User: What surface does this antibody Fv cover on its target, a DUF732 domain-containing protein from an unclassified Mycobacterium?

Target: MSLAFAPSAAADSAGFLHAVVPTYNNVTPQQLLTAGYNACNAIRGGMNSTDATLQVQKEIGVSVPAAGDIVSAAVVHLGC

Starting design: VH: QITLKESGPTLVKPTQTLTLTCTVSGFSLADYAVHWIRQPPGKALEWLGVIYIVDFTDYNAAFMSRLTITKDNSKNQVVLTMNNMDPVDTATYYCARVGVGHVNFSYWGQGTLVTVSS VL: DIQMTQSPSSLSASVGDRVTITCKASQDVSHFLAWYQQKPGKAPKLLIYDADELHTGVPDRFSGSGYGTDFTFTISSLQPEDIATYFCQQYDPWPLTFGQGTKLEIK

The two are predicted to dock like this:
């Protein structure tokens, strides 16, 4: 949840999408956001970045490099 | 104009440590990961590793015991350190970045040949 | 690691010829395959990504096809400037792996 003095997740969501909006076949902005927040939640729960990358890859069917970029952007933009 | 340029020594003796610097321009290391890739003369390219927009790294397991990738966003620099060099490590070393919307290497440095010999 | 096997290792053809190069992955890589062109002394240049997508600014005489383990790269009408080494790259799992290349020469 956003803090009272911090901008909403929507502002962070726009930054995230800007960092990772790709022209991938079969991947929508909503799929990217869902995978990003799921990766962020997993990392907060103690998952390392490598396992989070594999989770994103399996969740939305992107390549490992794309999944790594998504995890990295989620850390920066989605509050992990 | 997006550019990457590798710099460092071109001759290294066996057992020494190689340090190469990739200097980037036209984009921020806060926005894009950078990869290191090498090509031994006449052989296939070998992916060495990546440093992401945060300081996460992934390494090729074949090199991870002697490989470190670090960066300094304020200097626009990514640094490759490879310990215990051997003549088989003679190669052209590249840094590379993915293109916007793609996860393939659209931007490459010109490469720097590192020769490992006595 | 996924091994990428290209054939042929070298190839001689005339201007105007259709050229075909194949790449075989030791394991299923889905559509996560790219093709690069490399001229002597130069860094690789991306031509095809996702097996069959033409990278921006690449002439349409270049094409790719395939899925899984068997991939094909085609130059429909060879031009003099196409002298180079061509190689594939899989980007499904770590580590990223490359074919050893096909050296293309003009007769």
């Amino acid at each position: 949840m956003s803090l009272a003095f911090a901008p909403s997740a929507a502002a962070d969501s726009a930054g995230f999408l800007h960092a990772v909006v790709p022209t991938y076949n079969n991947v929508t902005p909503q799929q990217l956001l869902t995978a990003g927040y799921n990766a962020c939640n997993a990392i907060r729960g103690g998952m390392n970045s490598t396992d989070a990358t594999l989770q994103v890859q399996k969740e939305i069917g992107v390549s490992v490099p794309a999944a790594g970029d998504i995890v990295s952007a989620a850390v920066v933009h989605l509050g992990c | 104009q997006i550019t990457l340029k590798e710099s460092g020594p071109t001759l290294v003796k066996p057992t020494q440590t190689l340090t190469l610097t990739c200097t980037v321009s036209g984009f921020s290391l806060a926005d894009y990961a950078v990869h290191w890739i090498r090509q031994p003369p006449g052989k296939a390219l070998e992916w060495l590793g990546v440093i992401y927009i945060v300081d996460f790294t992934d390494y090729n397991a074949a090199f991870m015991s002697r490989l470190t990738i670090t960066k300094d966003n304020s200097k626009n620099q990514v640094v490759l350190t490879m310990n215990n060099m051997d003549p088989v490590d003679t190669a052209t070393y590249y840094c590379a970045r993915v293109g916007v919307g793609h996860v393939n290497f659209s931007y490459w440095g010109q490469g720097t040949l590192v020769t490992v010999s006595s | 690691d996924i091994q990428m096997t290209q054939s042929p290792s070298s190839l001689s053809a005339s201007v105007g010829d259709r050229v075909t190069i194949t790449c075989k992955a030791s394991q299923d890589v889905s559509h996560f395959l790219a093709w690069y062109q490399q001229k002597p002394g130069k860094a690789p240049k991306l031509l095809i990504y996702d097996a069959d997508e033409l990278h921006t600014g690449v002439p349409d005489r270049f094409s790719g096809s395939g899925y899984g383990t068997d991939f094909t790269f085609t130059i429909s009408s060879l031009q003099p400037e196409d002298i180079a080494t061509y190689f594939c790259q899989q980007y499904d799992p770590w580590p990223l792996t490359f074919g050893q290349g096909t050296k293309l020469e003009i007769k």

Advisor: It covers a largely helical face from V62 to V76, along with T23, S49, T50 and Q57. Binder residues carry HC for heavy chain or LC for light chain, target residues have no prefix, and numbering is sequential along each chain. All structures and shifts in binding here come from computation, not measurement.

User: The first trial is HC V54N. What happens when this CDR-H2 valine, resting against V75, turns polar?

Advisor: The change is computed to be favorable and joins the running best. The asparagine touches S72 as well as V75, and HC H102 gains a backbone hydrogen bond with T23. An amide may suit this partly polar patch.

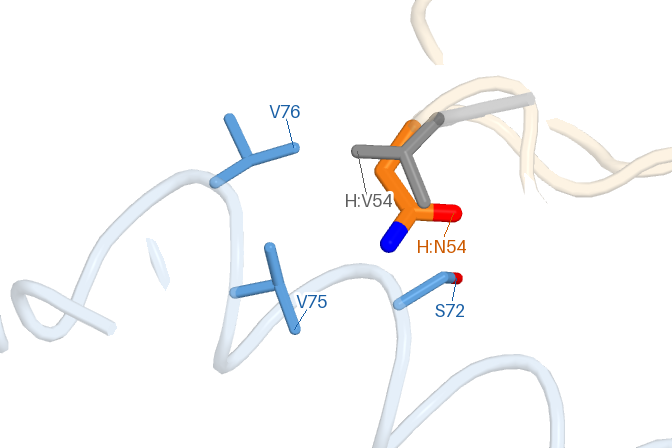
HC V54N beside S72, V75 and V76, with the old side chain gray, the new one orange and target residues blue. In every panel, a dashed line is a polar contact in that particular model; only those that persist from model to model count as bonds in the text.

User: What about replacing that asparagine through HC N54H, plus HC T57Y at a position without lasting target contact?

Advisor: The pair is predicted to impair binding severely. No reliable bound structure emerges, so contacts cannot show which change is responsible.

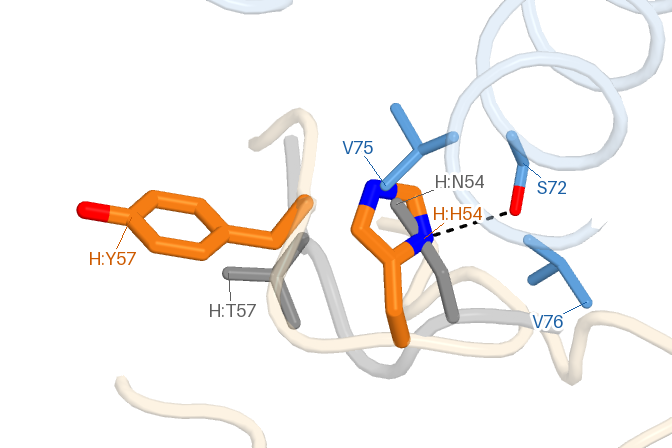
HC N54H and HC T57Y, with S72, V75 and V76.

User: HC Y52 lies against G68 and S72. How does HC Y52L fare?

Advisor: It is a far poorer predicted binder, with no dependable placement on the target. Glycine leaves the helix surface exposed, and a flat ring probably covers it better than a branched leucine.

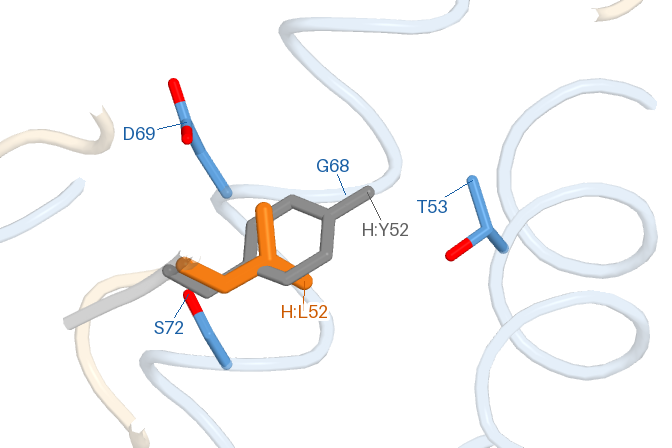
HC Y52L laid onto the earlier design's pose, with G68, D69 and S72.

User: In CDR-H3, HC H102 bonds to T23 backbone to backbone. What does HC H102T do?

Advisor: The predicted effect is negative. Threonine only grazes T23, which suggests that the histidine side chain helps position the loop for that bond.

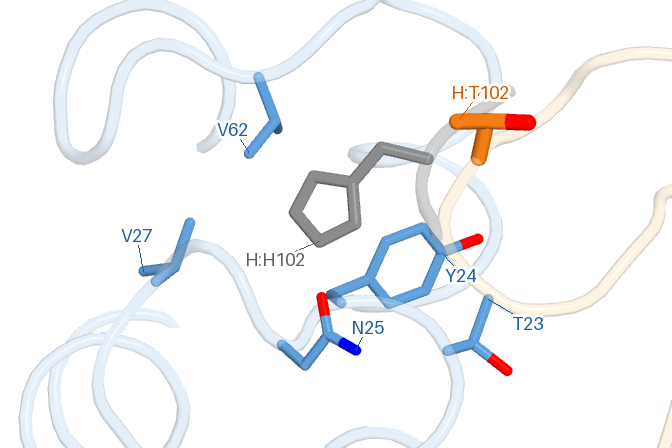
HC H102T near T23, Y24 and N25.

User: The next trial pairs HC V103R with LC D92Q. The CDR-H3 valine has no stable contact in the running best, while the CDR-L3 aspartate hydrogen-bonds to Q57.

Advisor: Together they are predicted to stabilize the complex greatly, and both carry forward. The arginine finds no steady partner, but LC Q92 makes backbone hydrogen bonds with Q57 and V64. HC H102 now meets A66 and hydrogen-bonds to Y24 and D69. A less negative binder may suit the acidic D69, though neither change can be credited alone.

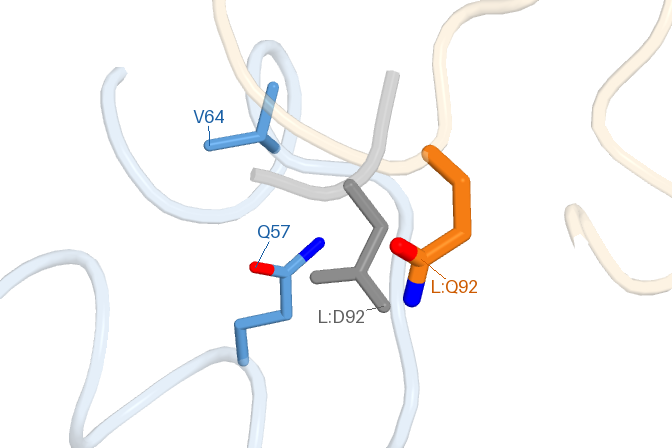
LC D92Q with Q57 and V64.

User: Suppose HC H102Y replaces that histidine, alongside LC E53T at a CDR-L2 glutamate that just brushes N25?

Advisor: This is computed to be strongly unfavorable. The tyrosine lies against T23, A66 and D69 without the bonds to Y24 and D69, and LC T53 has no lasting contact. Losing those bonds is a plausible cause, although the LC change may contribute.

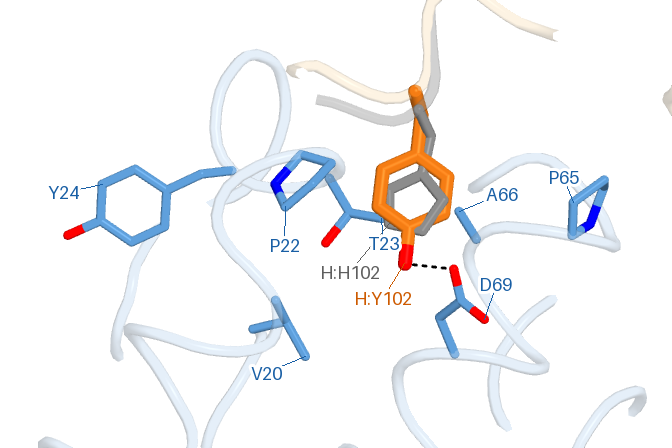
HC H102Y among T23, Y24, A66 and D69.

User: And HC H102Q with LC Q92L, changing both the histidine bonded to Y24 and D69 and the glutamine bonded to Q57 and V64?

Advisor: The predicted effect is large and negative. The binding arrangement is uncertain, so the cause stays unresolved.

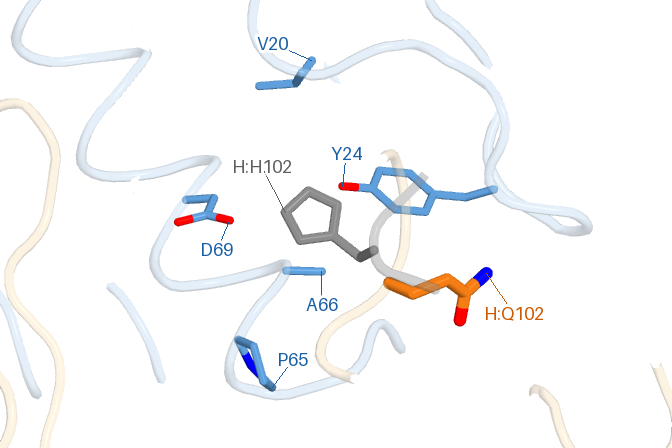
HC H102Q laid onto the earlier design's pose, with Y24, A66 and D69.

User: HC Y52 now touches G68, D69 and S72, and HC F56 touches S49 and V75. What comes of HC Y52F with HC F56W?

Advisor: The variant is a poorer predicted binder. HC F52 loses D69, HC W56 additionally reaches I43, and HC H102 loses its bond to Y24. Either the missing hydroxyl or the bulkier ring could disturb the fit.

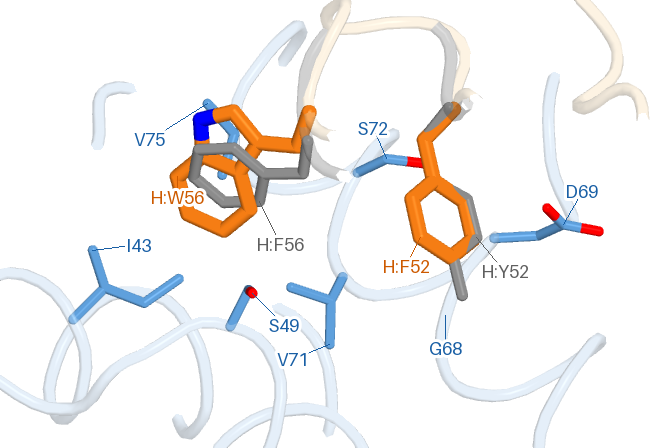
HC Y52F and HC F56W, with I43, S49, G68, D69, S72 and V75.

User: What if HC F56Q alone replaces the ring against S49 and V75?

Advisor: That is predicted to destabilize the complex sharply, and no trustworthy structure results. A flexible, polar glutamine probably cannot replace the ring's nonpolar cover over V75.

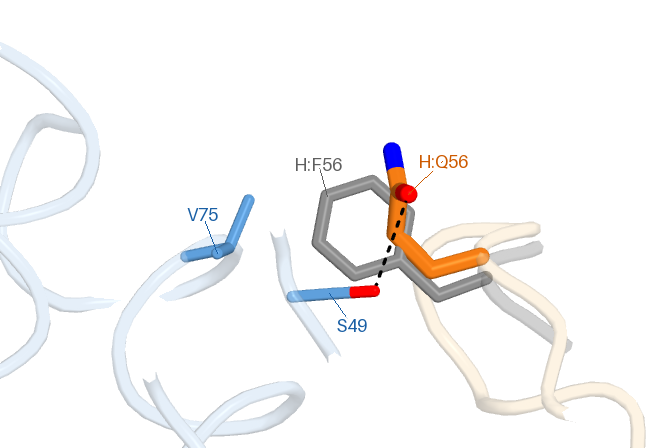
HC F56Q with S49 and V75.

User: Another trial combines HC N54G, at the contact with S72 and V75, and HC H102Y, at the contact with Y24, A66 and D69.

Advisor: It is computed to be highly unfavorable. Glycine makes a backbone hydrogen bond with S72 but leaves V75. Tyrosine bonds to the backbone of V20 instead of to Y24 and D69. Both trials with this tyrosine lose the same bonds, which hints that they matter, though neither isolates it.

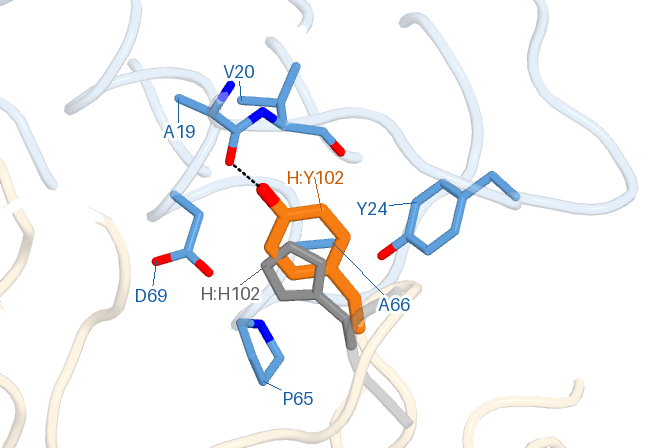
HC H102Y with V20, Y24, A66 and D69.

User: LC P93 in CDR-L3 only skims V64. What is the effect of LC P93G?

Advisor: It is predicted to improve binding and enters the running best. Glycine also just skims V64, and LC Q92 loses its backbone bond there, so the contacts do not explain the gain. Removing proline's constraint may let the loop settle more comfortably.

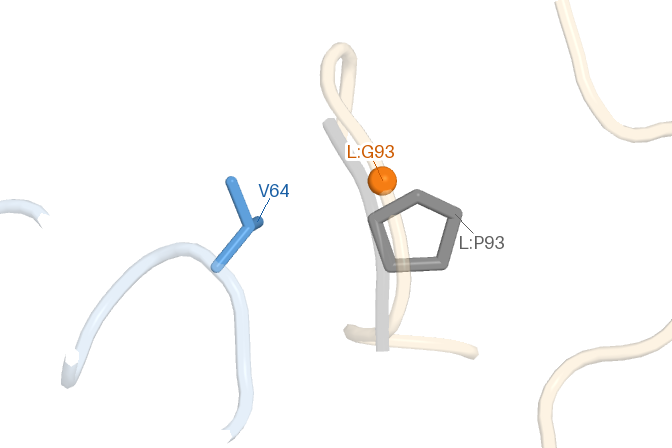
LC P93G beside V64.

User: LC Q92 still has its backbone hydrogen bond with Q57. How about LC Q92S?

Advisor: Predicted binding is essentially unchanged, so glutamine stays. Serine keeps the bond, and HC F56 picks up V71. A bond through the backbone plausibly tolerates either side chain.

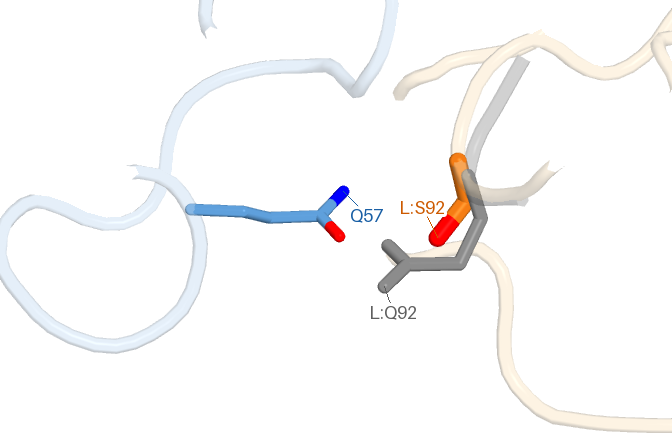
LC Q92S beside Q57.

User: HC I53 sits against S72, A73 and V76. What follows from HC I53W, together with LC Q92M at the Q57 contact?

Advisor: The result is a much poorer predicted binder. Tryptophan keeps those neighbors, adds D69 and hydrogen-bonds to S72, while HC Y52 loses D69. Methionine retains the Q57 bond. The large ring may crowd CDR-H2, but the two changes are not separated.

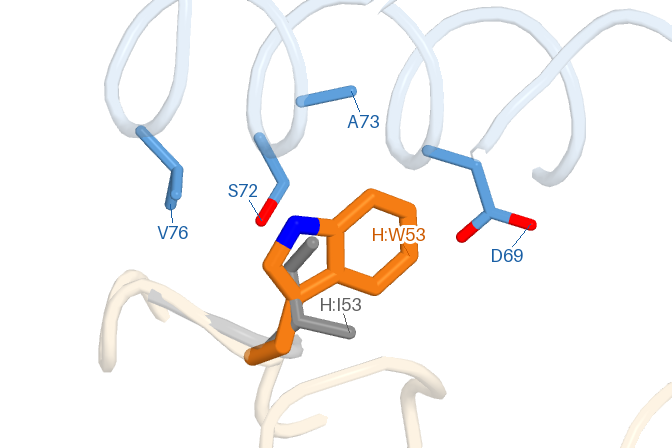
HC I53W with D69, S72, A73 and V76.

User: And HC I53H by itself, at that same isoleucine?

Advisor: It is predicted to impair binding greatly. Histidine hydrogen-bonds to S72 but loses V76, while HC N54 gains bonds to S72 and loses V75. The added polar contacts apparently cannot make up for lost packing on the valines.

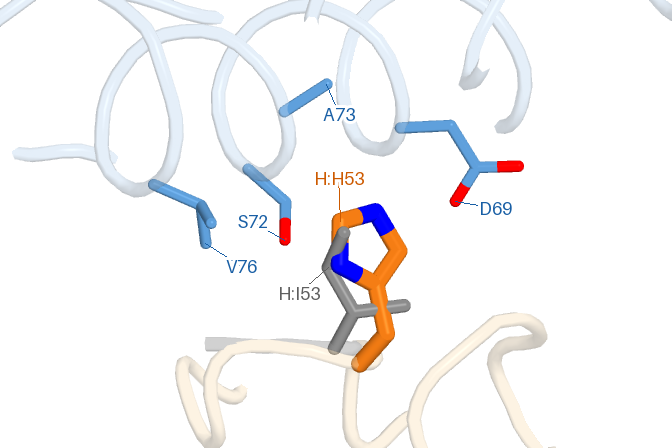
HC I53H with S72, A73 and V76.

User: LC Y91 touches S63 and P65 and shares a backbone bond with V64, while LC L96 touches P65. What do LC Y91V and LC L96Y do together?

Advisor: They are predicted to destabilize the complex severely, leaving no reliable bound arrangement. Shrinking one side chain while enlarging the other may spoil the fit around P65.

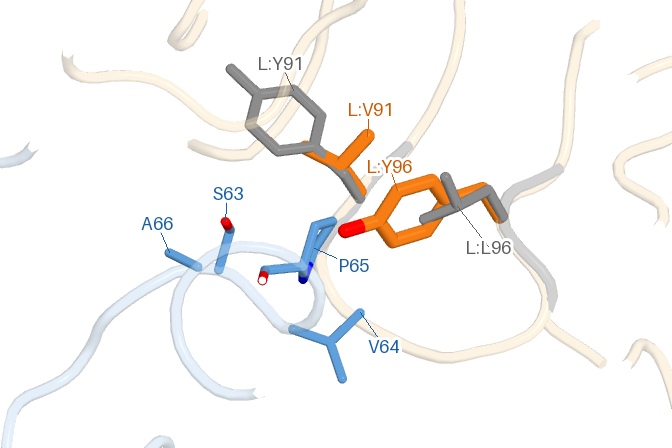
LC Y91V and LC L96Y laid onto the earlier design's pose, with S63, V64 and P65.

User: Which design is best overall?

Advisor: The one carrying HC V54N, HC V103R, LC D92Q and LC P93G. It is a far better predicted binder than the start, with a confidently modelled interface.

Final design: VH: QITLKESGPTLVKPTQTLTLTCTVSGFSLADYAVHWIRQPPGKALEWLGVIYINDFTDYNAAFMSRLTITKDNSKNQVVLTMNNMDPVDTATYYCARVGVGHRNFSYWGQGTLVTVSS VL: DIQMTQSPSSLSASVGDRVTITCKASQDVSHFLAWYQQKPGKAPKLLIYDADELHTGVPDRFSGSGYGTDFTFTISSLQPEDIATYFCQQYQGWPLTFGQGTKLEIK

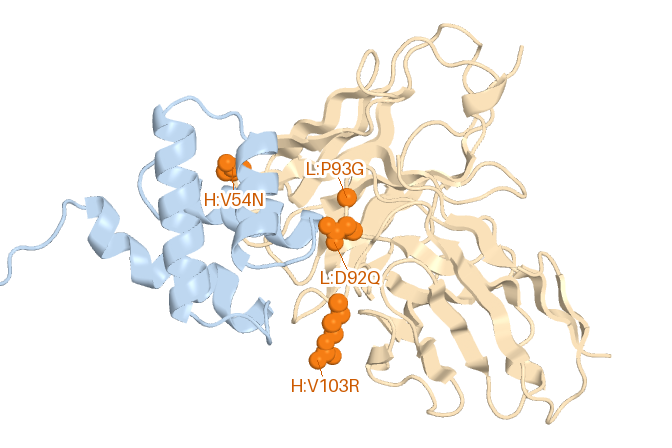
The final complex, with the target pale blue, the binder pale orange and side chains that differ from the start as orange spheres.

User: What does this target want from a binder?

Advisor: Along the helix from G68 to V76, the predictions favor tyrosine at HC 52, a compact aliphatic group at HC 53, a small amide at HC 54 and a phenyl ring at HC 56. HC D58 bonds to T50 but is untested. At HC 102 they favor histidine, which links the T23 loop to D69.

Around V62 to P65, the favored design keeps the aromatic and nonpolar cover of LC F32, LC Y91, LC W94 and LC L96. It has glycine at LC 93 and a neutral polar residue at LC 92, accompanied by arginine at HC 103.

The predictions argue against removing the CDR-H2 rings, putting a ring at HC 53, replacing HC H102, or trading packing on V75 and V76 for extra hydrogen bonds.